# A helical minibinder on a winged helix domain

We begin with an 83-residue minibinder that lays its second and third helices against a winged helix-turn-helix domain-containing protein from Bacillaceae. All the structures and outcomes that follow are computed predictions, and none has been measured.

Here is the target: MDKDNGFPNNKQLREATLIALEELGGSAKTQDINAKVIELLEIPEDIVKLPHPDGVCTLLDYRLRWARTDLKGIRSIENTKRGIWSLVHIQKNDFN

And here is the starting design: SDAPINAAVADFIAKVLKALGGDIKNDYQKEVVEDQVAEHMYNAYDKYVEEGLTEKEAAEVVARKVNKNFDIIVGPLREALNQ

Here is the predicted structure of the unmutated complex.
């Protein structure tokens, strides 16, 4: 019936990821970031559980991985350790 | 000294890059593909270790699953590169 309700678009996932990191203190494990994003966007459990065809991760895990890749590409976050992501703070004296 | 997962990630990345070939048009796209594959495999590995598998068992399971599902992993990457 209503089949496209509740799956966030890429912009929502990116913005929620940044907010999640801020709420988690600026640096957090991937699992904790993803759990916070689910909470922030009130993603329904039936959406959270949707499998990705690869049989290894959920569709949401896959989409959130792309969101983090995009944020890294624009230098909003960095992978400071394997499995840990941190906000990047660009200082005023960064001339570029 | 070498954790088995590191070798499995490197080997699978090489396989994926070879399969994508000319669909990768620049260094940025290559880095995106490498990051996508690496993050996928390390996240799955970390979950299996948390569930109680040894590092060796977890690496073997992850390697088996990604190789079994090679086309399912590569297809969406190819599509993303052509957008």
């Amino acid at each position: 019936m209503d089949k496209d309700n509740g799956f966030p678009n890429n912009k929502q996932l990116r913005e929620a990821t940044l907010i999640a990191l801020e709420e988690l203190g600026g640096s957090a494990k991937t699992q904790d970031i993803n759990a916070k994003v689910i909470e922030l966007l009130e993603i329904p459990e039936d959406i959270v559980k949707l499998p990705h065809p690869d049989g290894v991760c959920t569709l949401l895990d896959y989409r959130l991985r792309w969101a983090r890749t995009d944020l890294k590409g624009i230098r909003s976050i960095e992978n400071t350790k394997r499995g840990i992501w941190s906000l990047v703070h660009i200082q005023k004296n960064d001339f570029n | 000294s070498d954790a088995p997962i590191n070798a499995a990630v490197a080997d699978f990345i090489a396989k994926v890059l070879k399969a994508l070939g000319g669909d990768i048009k620049n260094d940025y796209q290559k880095e995106v593909v490498e990051d996508q594959v690496a993050e996928h495999m390390y996240n799955a590995y970390d979950k299996y270790v948390e569930e109680g598998l040894t590092e060796k068992e977890a690496a073997e399971v992850v390697a088996r699953k990604v190789n079994k599902n090679f086309d399912i992993i590569v297809g969406p990457l190819r599509e993303a590169l052509n957008q």

Binder helix 2 runs along a target helix carrying R65, W66, R68, T69 and K72, and also reaches the target's loop residue R82. Binder helix 3 meets the target loop from P53 to V56, then continues to W66. This design is our current lead, and each new design is built on whichever lead we hold at the time.

## Along the target helix and its neighboring loops

The first design makes two edits, D2E and A80R. D2, in helix 1, has no lasting contact, while A80, in helix 3, rests against the target's W66. The model says the pair strengthens the interface, and this becomes the current lead. E2 still holds nothing, but R80 keeps W66 and adds a salt bridge to the target's D70. That bridge may help, though neither edit is tested alone.

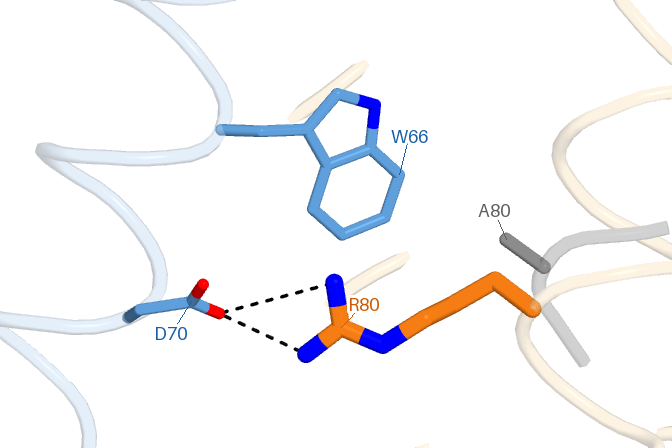
A80R beside target W66 and D70, with the old side chain in gray, the new one in orange and target residues in blue. The close-ups each come from a single predicted structure, whose polar contacts are dashed; only those that persist from model to model count as bonds in the text.

Next come E39V and I72M. E39 lies against the target's R65 and pairs with its R68, and I72 touches its P53. Versus the current lead, this variant is probably a far weaker binder. It has no reliable pose, so we cannot read new contacts. Valine cannot form a salt bridge, which is a plausible cost, but the methionine may share the blame.

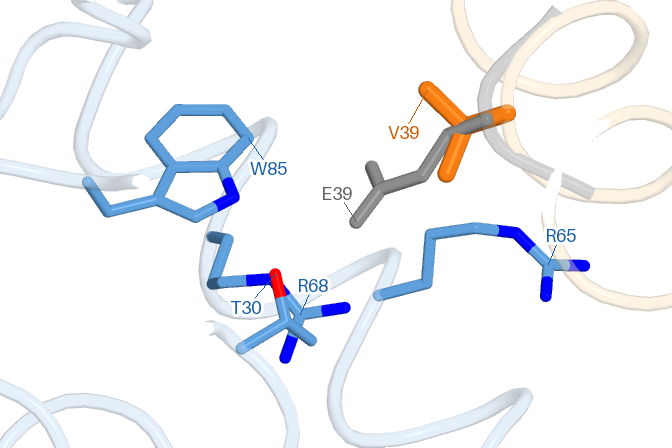
E39V with target T30, R65, R68 and W85.

Now take Q36G with Y42Q. Q36, in helix 2, hydrogen-bonds to the target's R65, W66 and T69, while Y42 leans on the target's R82. Checked computationally, this looks like a major downgrade. Again, no dependable pose emerges. Glycine removes the side chain behind that network and tends to loosen helices, so I suspect position 36, without being able to separate the edits.

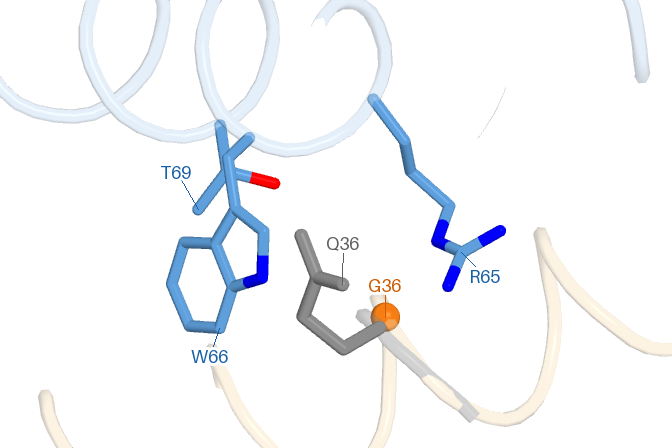
Q36G, laid onto the earlier design's pose, with target R65, W66 and T69.

Y42M and I72V alter the residues touching the target's R82 and P53, respectively. Predicted affinity goes down, and we keep the lead. M42 still meets R82, and V72 touches both P53 and D54. The target's D54 also gains contact with binder H40 and loses its packing against binder N69. These small rearrangements do not clearly explain the drop.

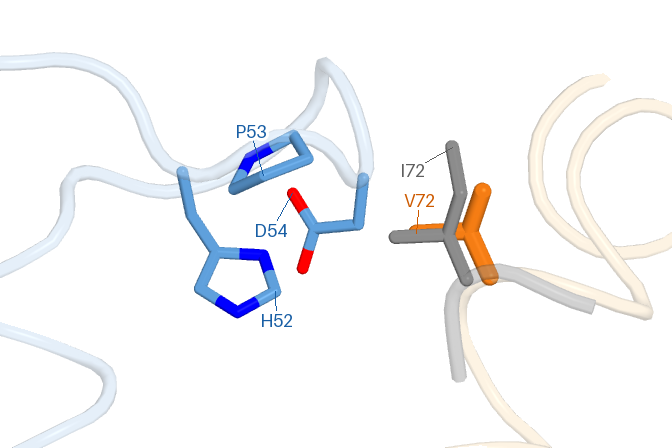
I72V with target H52, P53 and D54.

The next design combines K47W and R80L. K47 pairs with the target's D61 in the starting design but has no steady partner in the current lead; R80 contacts the target's W66 and D70. With these edits, the modelled complex seems much more loosely bound, and its pose is uncertain. Losing the D70 bridge is unlikely to be the whole story, since the original alanine manages without it. The bulky tryptophan may be hard to accommodate.

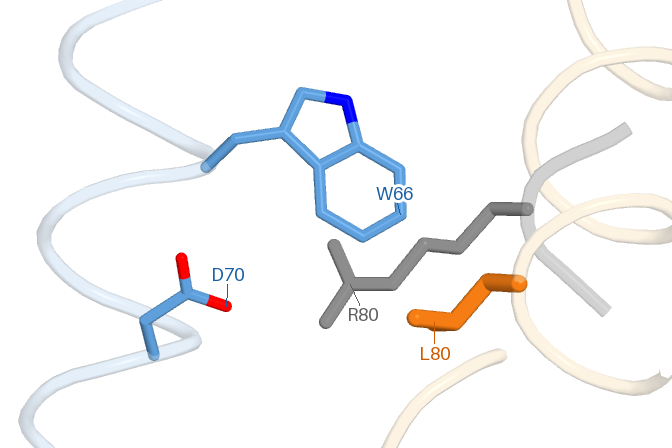
R80L with target W66 and D70.

## Where helix 2 meets V56, R65 and K72

H40L is a single edit. The histidine hydrogen-bonds to the target's D54 and R65 and sits against V56 and R65. Introduced into this binder, leucine is predicted to improve binding greatly, and we have a new lead.

L40 gives up the hydrogen bonds and nestles among the target's V56, C57 and R65. Elsewhere, binder E2 gains a salt bridge to the target's R82, and binder I73 reaches D54. Valine, cysteine and the carbon stem of an arginine make a fairly greasy patch, which probably suits leucine better than a polar ring that must shed water to bind.

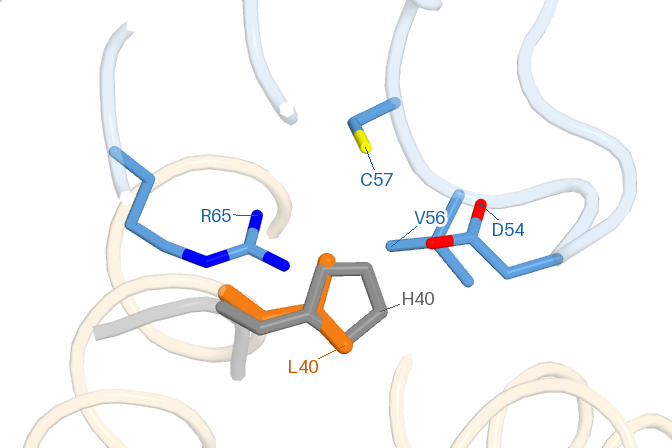
H40L with target D54, V56, C57 and R65.

D35E lengthens an acid that pairs with the target's K72. The model says the interface stays about as strong, so the lead stands. E35 keeps the bridge and also lies against the lysine. Binder E31 loses its own bridge to K72, while binder E39 gains a hydrogen bond to the target's W85. Either acid length seems to serve a flexible lysine.

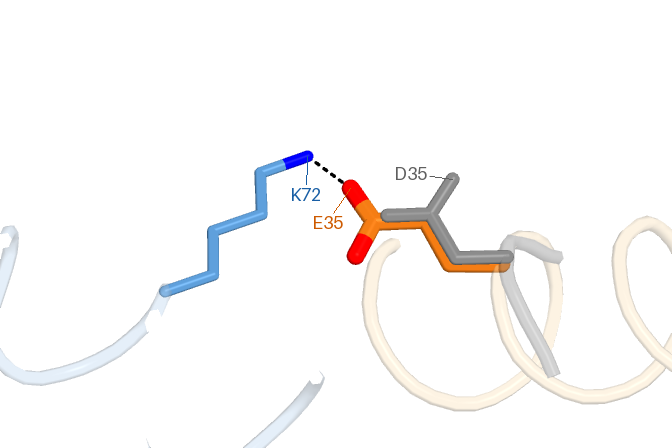
D35E with target K72.

Now Q36P arrives with I72M. In the current lead, Q36 hydrogen-bonds to the target's R65 and T69 and lies against R65 and W66; I72 touches the target's P53 and D54. This variant is probably a much weaker binder than the lead. P36 retains only W66, and M72 only P53. Binder E31 loses the target's K72, and binder V32 loses T69. Proline cannot make glutamine's hydrogen bonds and may distort helix 2, although M72 could also contribute.

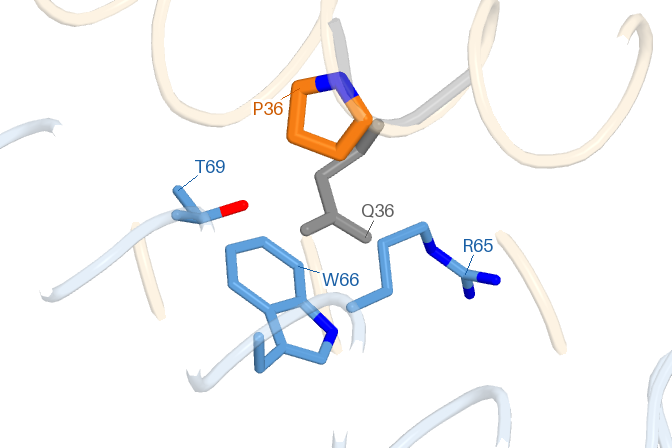
Q36P with target R65, W66 and T69.

Q36L with Y42Q changes that same glutamine, along with the tyrosine on the target's R82. In the calculation, this looks like a large step down. L36 touches the target's R65, W66 and T69, but without hydrogen bonds. Q42 keeps R82 and hydrogen-bonds to it. Among other shifts, binder V32 loses W66 and T69, and binder E2 loses R82. The likely lesson is that filling the space at position 36 cannot replace its polar bonds.

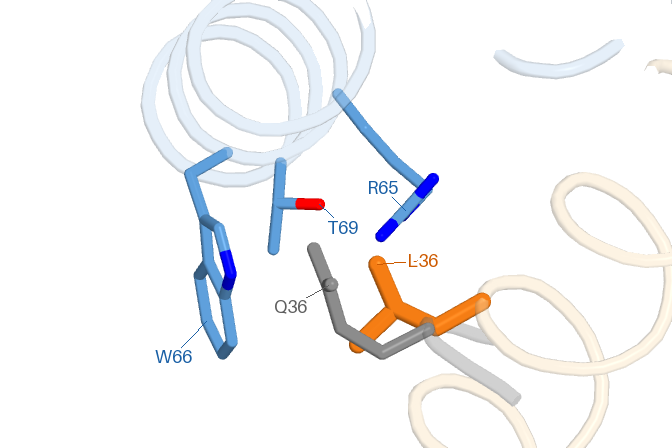
Q36L with target R65, W66 and T69.

## Helix 3 and the edges of the site

A63K and F70L both fall in helix 3, at positions with no regular target contact. Predicted affinity is essentially flat, and the lead is unchanged. Neither new side chain engages the target, which is probably why so little happens.

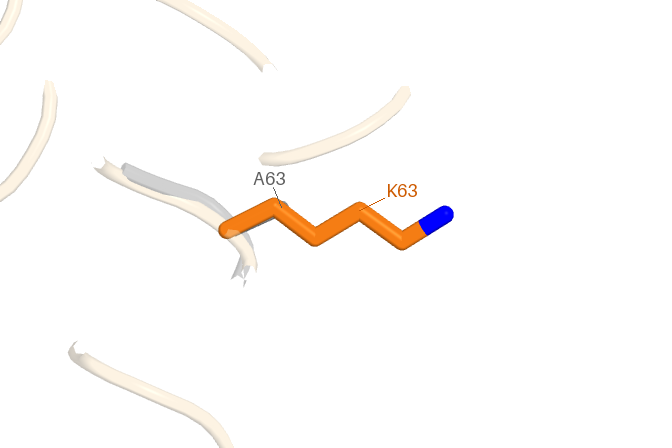
A63K, with no target residue near enough to be drawn.

Next we pair E31D with R80N. E31 forms a salt bridge with the target's K72, and R80 forms one with its D70 while resting on W66. The modelled complex seems about as tightly bound, so we stay with the lead. D31 loses contact, and N80 keeps only W66. Both bridges appear dispensable, perhaps because exposed charges are nearly as well served by water. That also makes the D70 bridge a less certain explanation for our first gain.

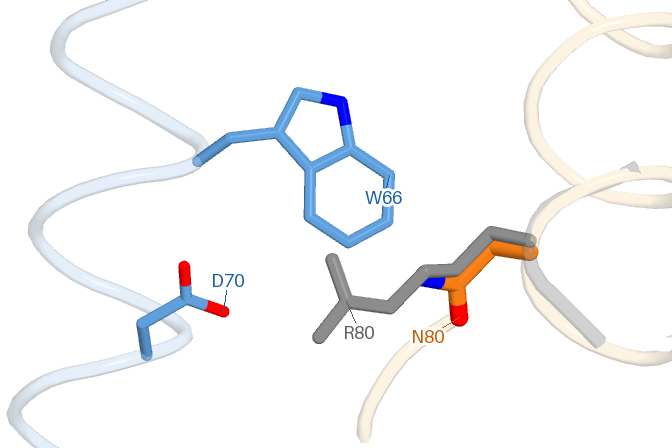
R80N with target W66 and D70.

Then come E39D and P76F. E39 contacts the target's R65 and pairs with R68, while P76, in helix 3, only grazes the target's Y62. Together, the edits are predicted to improve binding, and this design becomes the current lead.

D39 preserves both contacts with a shorter side chain. F76 spreads across the target's H52, P53 and Y62. Binder V66 gains the target's V56, and binder L77 loses W66. The gain could come from a better-placed acid, fuller contact at 76 or the removal of a helix proline.

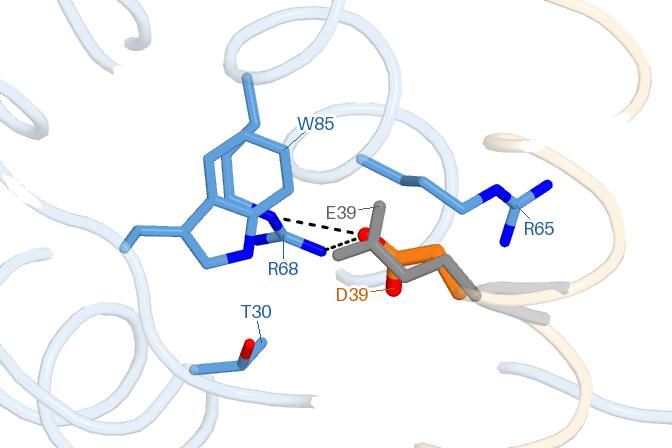
E39D with target T30, R65, R68 and W85.

## The polar face of helix 2 and the H52 loop

E31I and Q36L replace the acid paired with the target's K72 and the glutamine bonded to its R65, W66 and T69. The model says this weakens the interface severely. I31 makes no lasting contact, and L36 merely touches R65 and T69. Binder D39 gains a bridge to R65, but binder V32, V66 and I72 each lose a contact. Since the bridge from position 31 looks expendable, the glutamine's lost hydrogen bonds are the likelier cause.

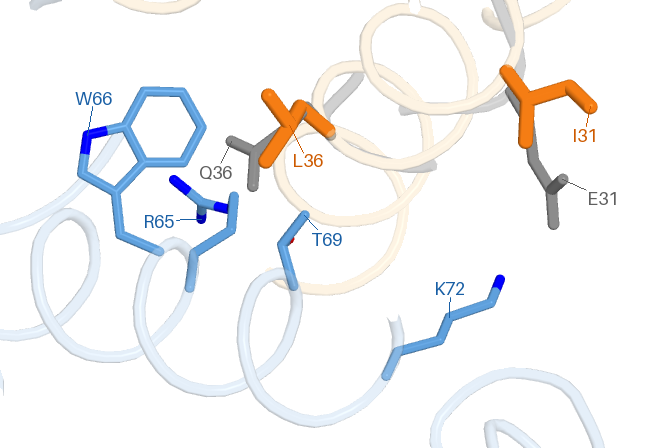
Q36L and E31I with target R65, W66, T69 and K72.

Now consider D39L and Y42A. D39 meets the target's R65 and pairs with R68, and Y42 lies against its R82. Against the current lead, this is probably a far weaker binder. L39 touches R65 and the target's W85 but forms no salt bridge, while A42 still reaches R82. As with valine earlier, a nonpolar residue at 39 leaves R68 without its partner. Losing the tyrosine ring may add to the cost.

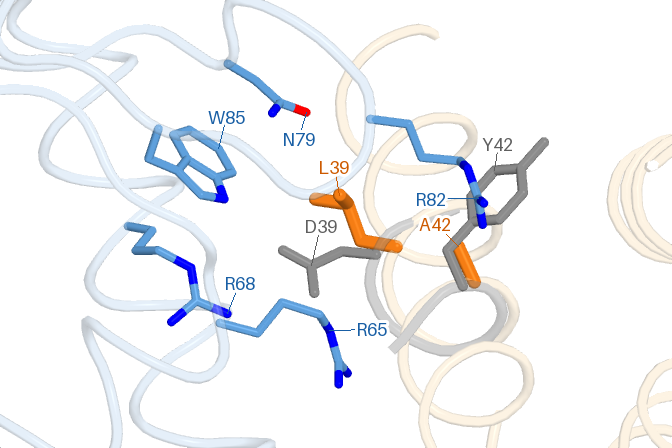
D39L and Y42A with target R65, R68, N79, R82 and W85.

Y42Q returns, this time with N69W. Y42 rests on the target's R82, and N69 touches the target's D54 and hydrogen-bonds to its backbone. Computationally, this looks like a wash, and the lead stays. Q42 keeps R82, while W69 trades the hydrogen bond for contact across D54 and G55. R82 loses its bridges to binder E2 and D46 but picks up binder N6 and V9. Unless W69 is compensating, Y42Q is tolerable, which points again to position 36 in the earlier pairings.

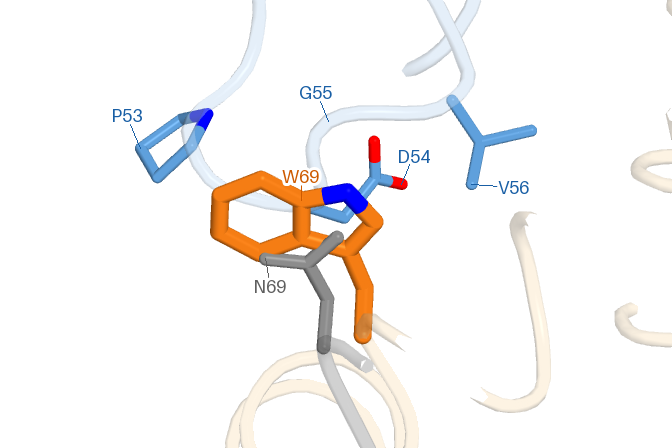
N69W with target P53, D54, G55 and V56.

F76D, on its own, replaces the ring lying across the target's H52, P53 and Y62. Predicted affinity holds about level, so we keep phenylalanine. D76 touches Y62 and hydrogen-bonds to it, and binder R80 bonds to Y62 as well. Polar bonds may make up for the lost surface, or the earlier gain may owe more to E39D or to removing proline than to the ring.

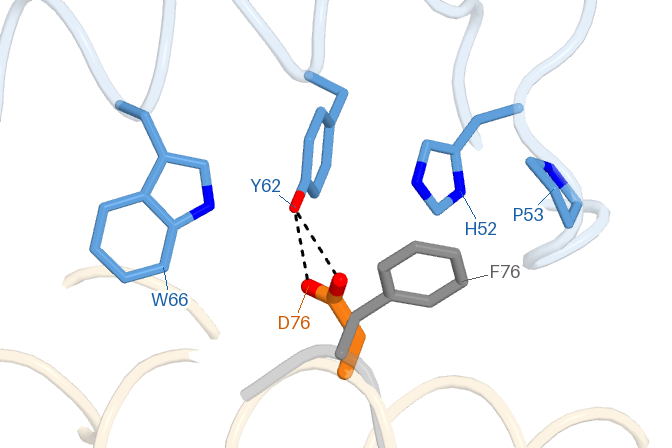
F76D with target H52, P53, Y62 and W66.

## What this surface asks of a binder

The best design overall carries D2E, E39D, H40L, P76F and A80R. It has a confidently modelled interface and is predicted to bind far better than the start.

Its sequence is: SEAPINAAVADFIAKVLKALGGDIKNDYQKEVVEDQVADLMYNAYDKYVEEGLTEKEAAEVVARKVNKNFDIIVGFLRERLNQ

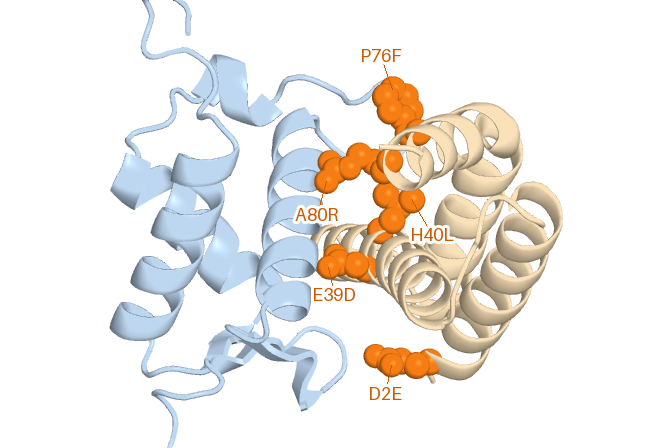
The whole final complex, with the target in pale blue, the binder in pale orange and side chains that differ from the start as orange spheres.

The predictions favor a core on binder helix 2. Position 40 wants a hydrophobic side chain against the target's V56, C57 and R65, and leucine there is the one gain isolated by a single edit. Position 36 favors glutamine, bonding to the target's R65, W66 and T69. Position 39 favors an acid facing the target's R68. The evidence for those two comes from paired edits, but it is consistent.

The surroundings look more forgiving. Either acid at 35 serves the target's K72, either phenylalanine or aspartate at 76 engages its Y62, and the salt bridges from 31 and 80 appear optional. Tyrosine at 42 and isoleucine at 72 remain the safer choices.

The predictions argue against glycine, proline or leucine at 36, nonpolar residues at 39, and K47W combined with R80L. Overall, they favor a hydrophobic anchor on the V56 patch, with polar partners kept along the target's helix.